# A nanobody against a phage head-tail connector protein

The target was a phage head-tail connector protein, a type of protein that helps join a bacteriophage's capsid to its tail. The site was a largely helical surface, with hydrophobic side chains alongside charged ones. Every structure and outcome described here was computed, and none was measured in an experiment.

Target sequence: MDMIELFKASVPEENSEELIMQYLDTAQSIILAHRFPFGTDRTEVEPQYKGLQLRIAIDLYNKRGAEGEKAHSENGVSRTYESSWVSQQLLDEIVPKAEVL

Starting nanobody: QVQLQESGGGLVQAGGSLRLSCAASRSLDGLIAMNWYRQPPGMQRELVATIDFRGDTDYADSVKGRFTISRDRARNTVYLQMNSLKPEDTGVYYCNADIAVIGRGLPVDYWGQGTQVTVSS

Predicted starting complex, target first:
Amino acid sequence: MDMIELFKASVPEENSEELIMQYLDTAQSIILAHRFPFGTDRTEVEPQYKGLQLRIAIDLYNKRGAEGEKAHSENGVSRTYESSWVSQQLLDEIVPKAEVL
Amino acid sequence: QVQLQESGGGLVQAGGSLRLSCAASRSLDGLIAMNWYRQPPGMQRELVATIDFRGDTDYADSVKGRFTISRDRARNTVYLQMNSLKPEDTGVYYCNADIAVIGRGLPVDYWGQGTQVTVSS
């Protein structure tokens, strides 16, 4: 089982694994930046944040889809939509932590 | 749609051990993670331990080295082994499953009813 399969379970109409991965990577970057404001070597979110990663990825995907027929972006997820378009309730779940680099 | 049932709570002396179980009512296709939370008296619910879909684990600092989360290979039950219990571990322990549900758009959290753990000094 992987995160792409979990995304597809929640959003079965999306078939592009490349697009799914772009949303999952964006969500991961958002979480890591808020979780470790002083930096981190991590390439993946902690086990406790895997559900949030999926929720943020779907949140971003749904907001793009709500714009109508411009379904995929040539730049993946628009950079103007990343952190500023994520629901504040989702961002509030992230507890900042200092980590030794 | 998914029911989680905790068991194994009770009264135990400080330094003792308890093993909590959380049984799911059916197979958990789309499972993202199983979690244990606890609510100490008069305090907010706090995350204690997580086991994700890969089997990777994480723990609150206050329980690290004393508690172990594990999952039955049948995939329907998660355990919390609690060793070296302290009065500070007293509270209601809740099981939580986070599941990606087909066709629902967002993952769904399922919660158990809770089981009381009381650690006497």

Residues are numbered sequentially along each chain, not by an antibody scheme, and the nanobody's binding loops are called CDR1, CDR2 and CDR3. Each mutant was made from, and compared with, the best design so far.

## Charge pairs and packing in CDR2 and CDR3

With D52R/G105I, predicted binding came out far weaker than for the starting design. In CDR2, Asp52 had formed a salt bridge with target Lys50, while CDR3 Gly105 had shared a backbone hydrogen bond with target Ser10. The mutant could not be placed reliably on the target. Arginine may have repelled the lysine, or isoleucine may have strained the loop.

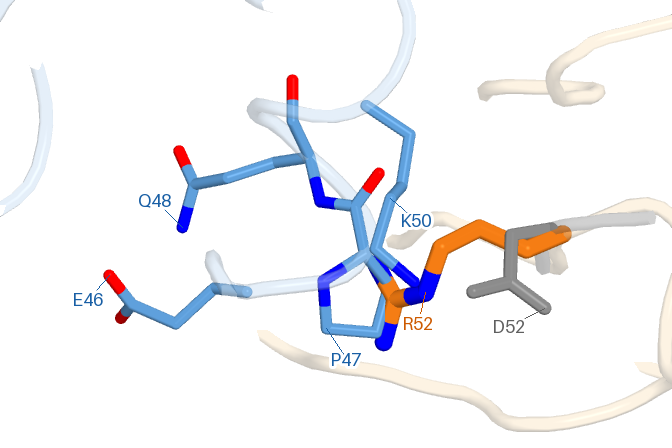
D52R overlaid on the earlier pose near target Glu46, Pro47, Gln48 and Lys50, with the old side chain gray, the new one orange and target residues blue. Dashes in these pictures mark polar contacts in a single prediction; only those that persist from model to model count as bonds in the text.

The F53E/P107N change seemed to hurt predicted binding badly. Nanobody Phe53 had rested against target Met1, Asp2, Met3, Leu6 and Lys50, and CDR3 Pro107 against target Leu54 and Arg55. No dependable complex emerged. Both mutations put polar groups where nonpolar ones had packed, so either could have been responsible.

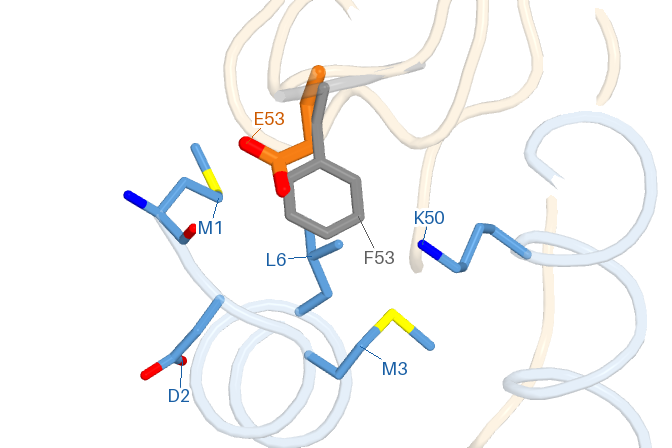
F53E overlaid on the earlier pose near target Met1, Asp2, Met3, Leu6 and Lys50.

Carrying R54Y/I102Y, the modelled complex appeared far less stable. Nanobody Arg54 had paired with target Glu44, and nanobody Ile102 had lain against target Ala9. The tyrosines' contacts were uncertain, but the first removed a charge and the second added bulk that may not have fitted.

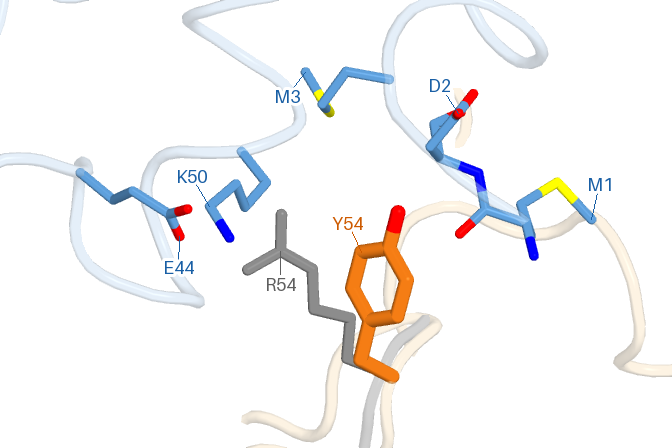
R54Y overlaid on the earlier pose near target Met1, Glu44 and Lys50.

In the presence of D98H, computed binding appeared greatly diminished. CDR3 Asp98 had made a salt bridge with target Arg55, which a mostly neutral histidine could not reproduce. That loss was a likely cause, although the mutant's position on the target was unresolved.

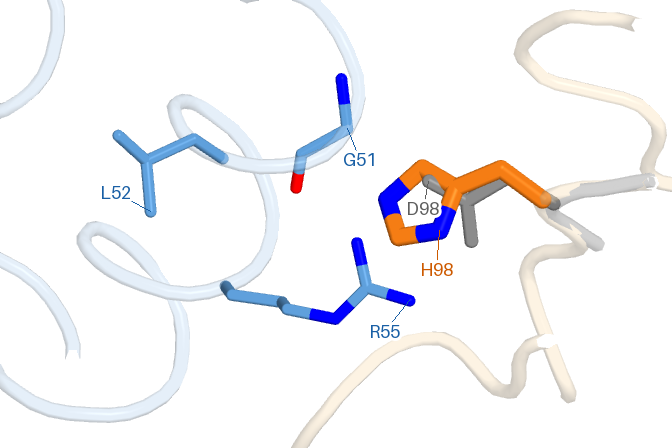
D98H overlaid on the earlier pose near target Gly51, Leu52 and Arg55.

Judged by the prediction, R104H was a gain for binding. This CDR3 residue only grazed target Ser10, whether arginine or histidine, so the contacts did not explain the improvement. The mutant became the best design so far, and His104 was carried forward.

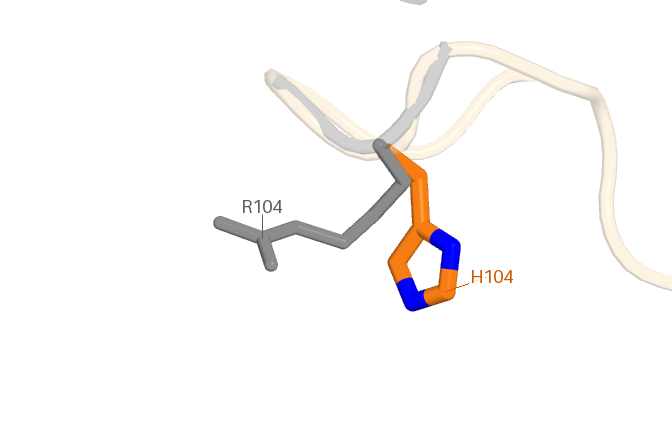
R104H, with no target residue close enough to be drawn.

## The charged edge of CDR2

Consider R54G/D56E, which sharply worsened predicted binding. Nanobody Gly54 made no persistent contact with the target, and residue 56 merely brushed target Pro47 both before and after. The visible loss was the salt bridge to target Glu44, though the two mutations' effects could not be separated.

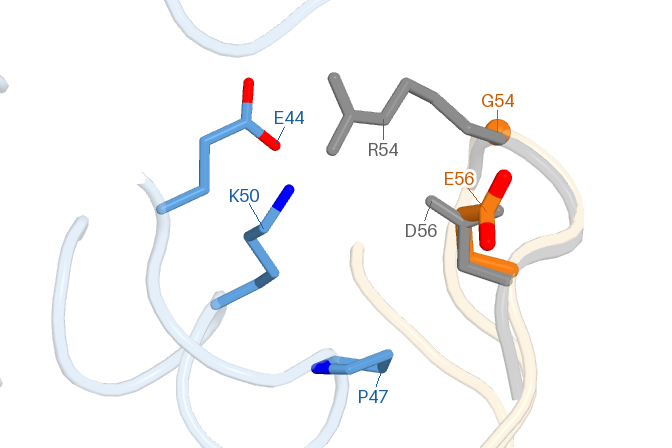
R54G/D56E with target Glu44, Pro47 and Lys50.

With R54H, predicted binding came out far weaker. Nanobody His54 lost the bridge to target Glu44 and only skimmed target Met1. A new hydrogen bond from nanobody His104 to target Glu13 did not compensate. This single mutation suggested that arginine's reach and charge were valuable, despite the nearby positive charge of target Lys50.

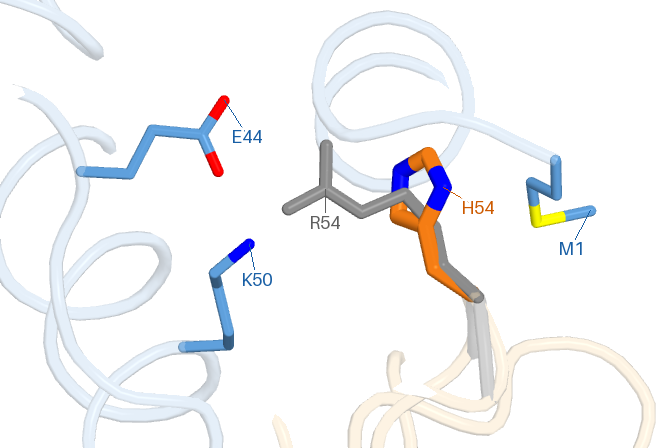
R54H with target Met1, Glu44 and Lys50.

## Around the target's first helix

The G30V/G103M change seemed to do great harm to modelled binding. CDR1 Gly30 had lightly touched target Met1 and Leu6, and CDR3 Gly103 had made a backbone hydrogen bond with target Ala9. The new arrangement was uncertain. Glycine allows tight turns and close approach, which a larger residue at either position may have prevented.

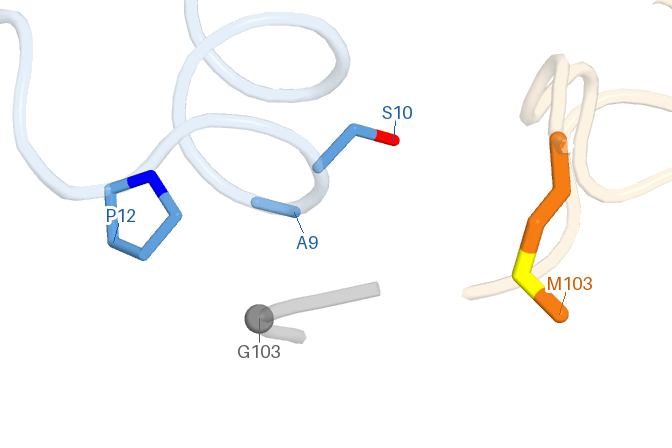
G103M overlaid on the earlier pose near target Ala9, Ser10 and Pro12.

Carrying F53K, the predicted complex appeared much less stable and had no well-defined geometry. Lysine replaced the CDR2 ring that had covered target Met1, Met3 and Leu6. It probably suited that nonpolar patch poorly, and it may also have been repelled by target Lys50.

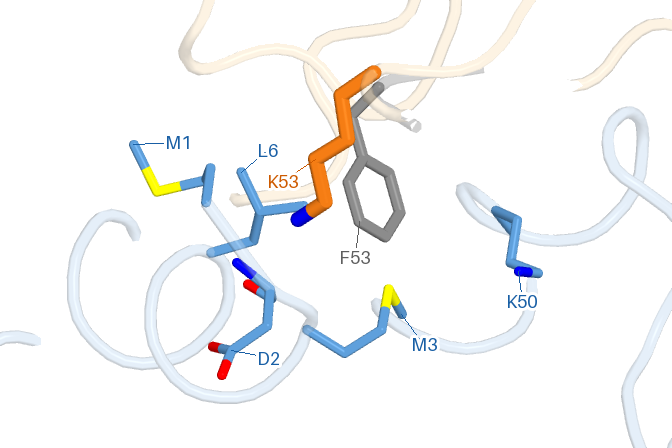
F53K overlaid on the earlier pose near target Met1, Met3, Leu6 and Lys50.

In the presence of I102F/G105L, predicted binding appeared severely diminished. CDR3 had met target Ala9 through Ile102 and target Ser10 through the backbone of Gly105. No new contacts could be trusted, but the larger side chains may have disturbed this close fit.

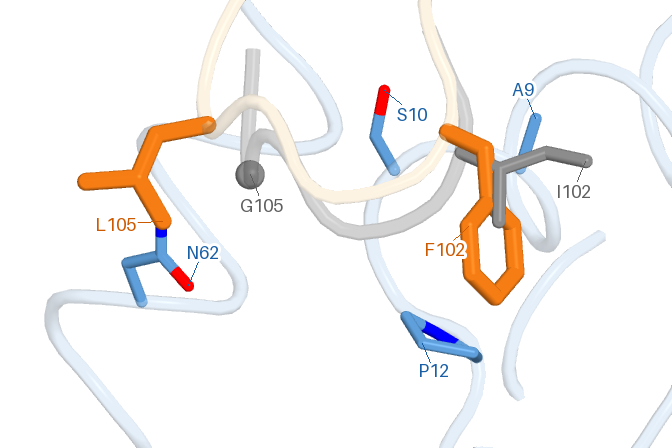
I102F/G105L with target Ala9, Ser10, Pro12 and Asn62.

As computed, T50L/G103E was a large loss for binding. CDR2 Thr50 had sat against target Pro47 and Gln48, and CDR3 Gly103 had bonded to the backbone of target Ala9. The mutant found no convincing placement. Crowding by leucine and loss of the flexible glycine were both plausible causes.

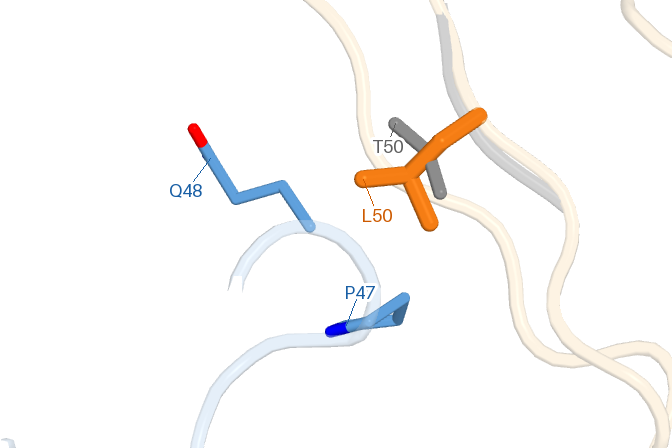
T50L overlaid on the earlier pose near target Pro47 and Gln48.

## CDR2 and the target's amino terminus

Consider F53S, which greatly worsened computed binding. Nanobody Ser53 made a hydrogen bond to the backbone of target Met1 but gave up the ring's broad packing. The polar contact was apparently a poor exchange for that buried surface.

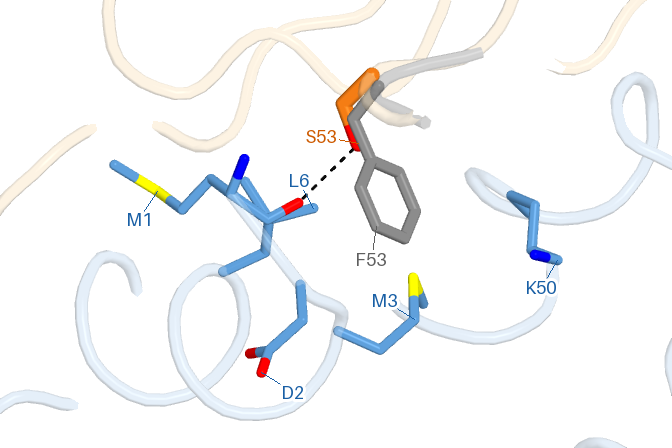
F53S with target Met1, Asp2, Met3, Leu6 and Lys50.

With F53L, predicted binding came out far weaker, and the nanobody could not be positioned with confidence. Leucine is hydrophobic but smaller than phenylalanine and not flat. The patch around target Met3 and Leu6 therefore seemed to demand size or shape as well as hydrophobicity.

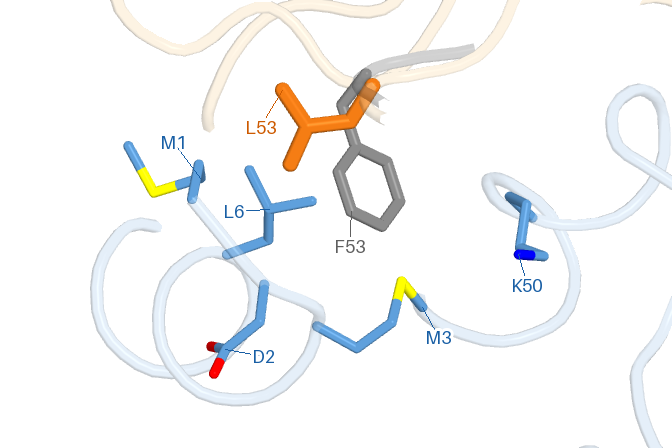
F53L overlaid on the earlier pose near target Met1, Met3, Leu6 and Lys50.

The F53M/D56L change seemed to hurt predicted binding severely and left the contacts undetermined. Flexible methionine may have been a poor substitute for the rigid ring. However, replacing nanobody Asp56, which lay at the fringe of the interface by target Pro47, could also have contributed.

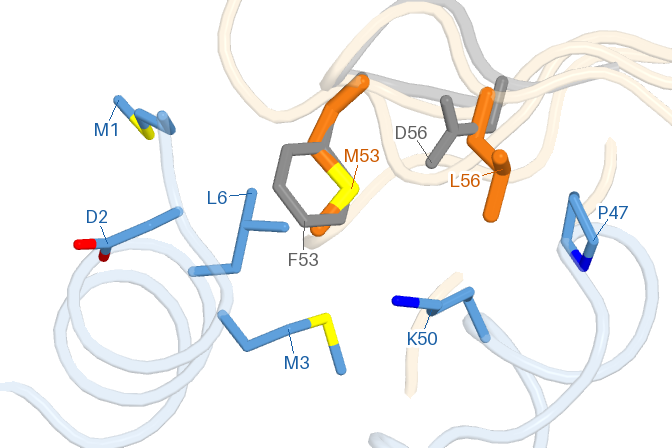
F53M/D56L with target Met1, Met3, Leu6, Pro47 and Lys50.

Carrying F53L/R54G, the modelled complex appeared far less stable. Nanobody Leu53 still met target Asp2, Met3 and Leu6 but no longer packed against Met1 or Lys50. Nanobody Gly54 had no lasting partner, and CDR1 Ile32 lost its packing against target Leu6, suggesting that the disturbance had spread beyond CDR2.

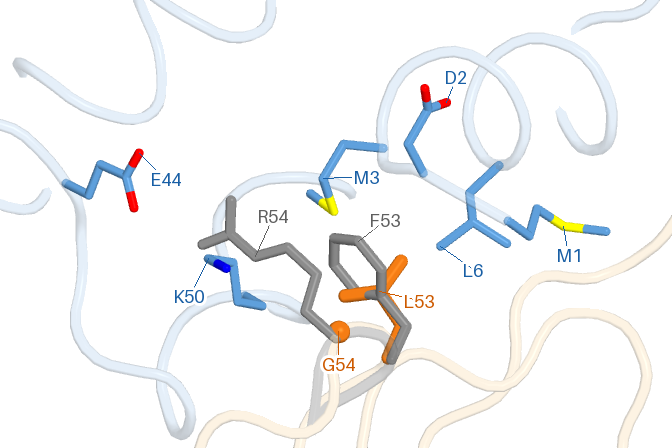
F53L/R54G with target Met1, Asp2, Met3, Leu6, Glu44 and Lys50.

## CDR1 and CDR3 over the target's helices

In the presence of I32L, computed binding appeared greatly diminished. Nanobody Ile32 had nestled among target Leu6, Lys50, Gly51 and Leu54, whereas the mutant gave no reliable complex. Because the two side chains are isomers, the position of the branch probably mattered.

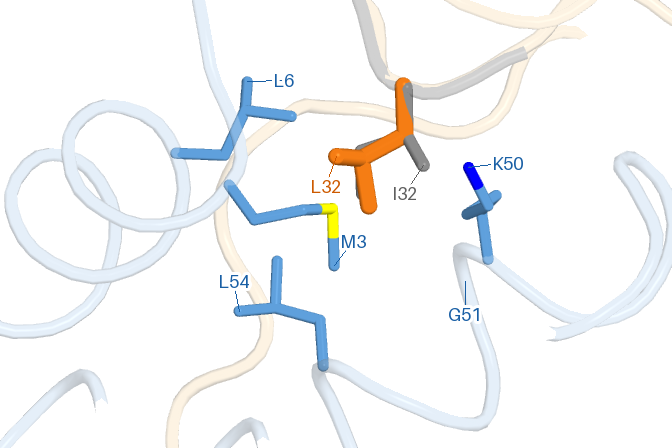
I32L overlaid on the earlier pose near target Leu6, Lys50, Gly51 and Leu54.

By prediction, D56M/A100T was a heavy loss for binding. Nanobody Asp56 had scarcely reached target Pro47, while CDR3 Ala100 had packed against target Leu6. The new contacts were unclear. Threonine may have brought a hydroxyl into a nonpolar spot, though the loss of the aspartate could not be excluded as a cause.

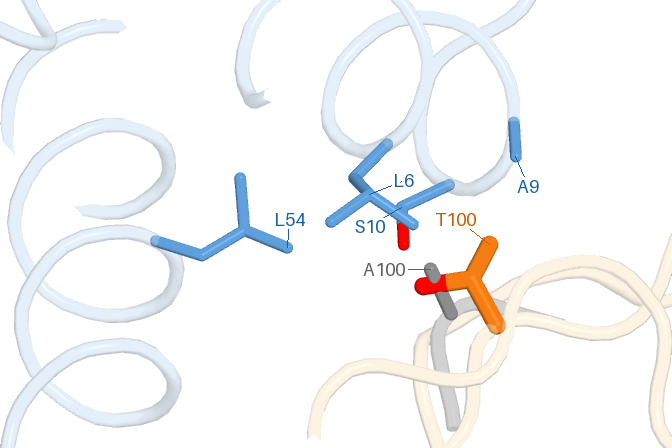
A100T overlaid on the earlier pose near target Leu6, Ala9, Ser10 and Leu54.

Consider L31I, which made predicted binding far worse and left the nanobody's placement in doubt. Nanobody Leu31 had made only glancing contact with target Leu6, too little to explain the result. An indirect effect on the shape of CDR1 was possible.

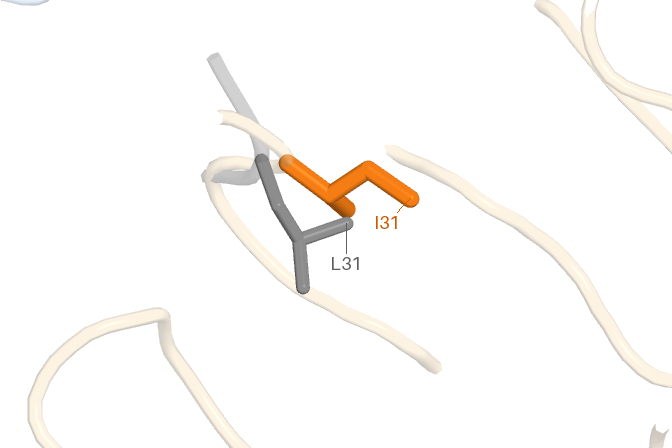
L31I overlaid on the earlier pose, with no target residue close enough to be drawn.

With A100V/D109Y, predicted binding came out stronger than for the best design so far, and both mutations were kept. CDR3 Val100 retained the contact with target Leu6 and extended it to Ala9 and Ser10. Nanobody Asp109 had formed a salt bridge with target Arg55; Tyr109 instead hydrogen-bonded to that arginine and packed against it, while nanobody Asp98 still supplied a negative partner. Added packing probably helped, but neither mutation was tested alone.

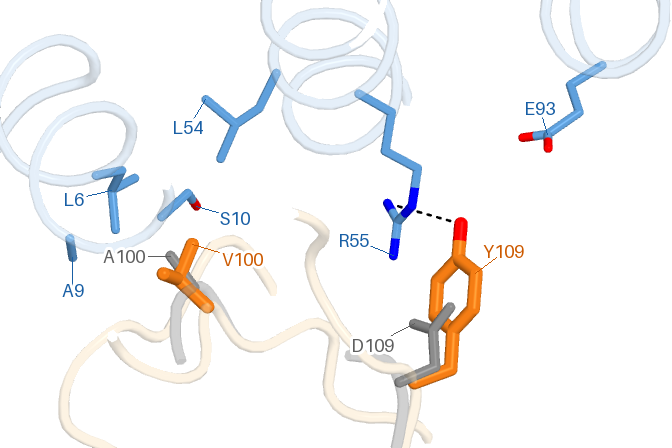
A100V/D109Y with target Leu6, Ala9, Ser10, Leu54, Arg55 and Glu93.

## The whole interface

The best design overall carried R104H/A100V/D109Y. It was predicted to bind far better than the starting nanobody, through a confidently modelled interface.

Final nanobody: QVQLQESGGGLVQAGGSLRLSCAASRSLDGLIAMNWYRQPPGMQRELVATIDFRGDTDYADSVKGRFTISRDRARNTVYLQMNSLKPEDTGVYYCNADIVVIGHGLPVYYWGQGTQVTVSS

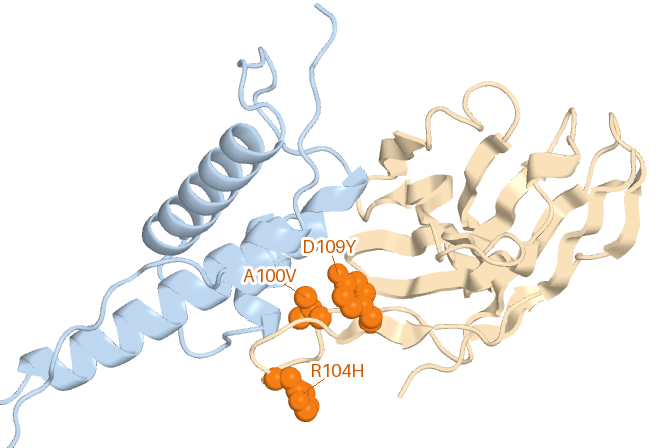
The final complex, with the target pale blue, the nanobody pale orange and the side chains changed by R104H/A100V/D109Y as orange spheres.

The predictions favored a closely fitted nonpolar center around target Leu6, built from nanobody Ile32, the aromatic ring of Phe53 and a small hydrophobic residue at position 100. Around it they favored complementary charges, with nanobody Arg54 facing target Glu44 and nanobody Asp98 facing target Arg55. Nanobody Asp52 paired with target Lys50, and nanobody Gly103 and Gly105 bonded to the target's backbone, although these residues were only changed alongside others. The gains came in CDR3, from His104 and from Val100 together with Tyr109.

On this evidence, a binder should avoid losing the ring at position 53 or the charges at 54 and 98, and probably avoid enlarging the CDR3 glycines. Even exchanging leucine and isoleucine at positions 31 and 32 was strongly disfavored. The predictions rewarded leaving CDR1 and CDR2 intact while extending the packing of CDR3 against the target's helices.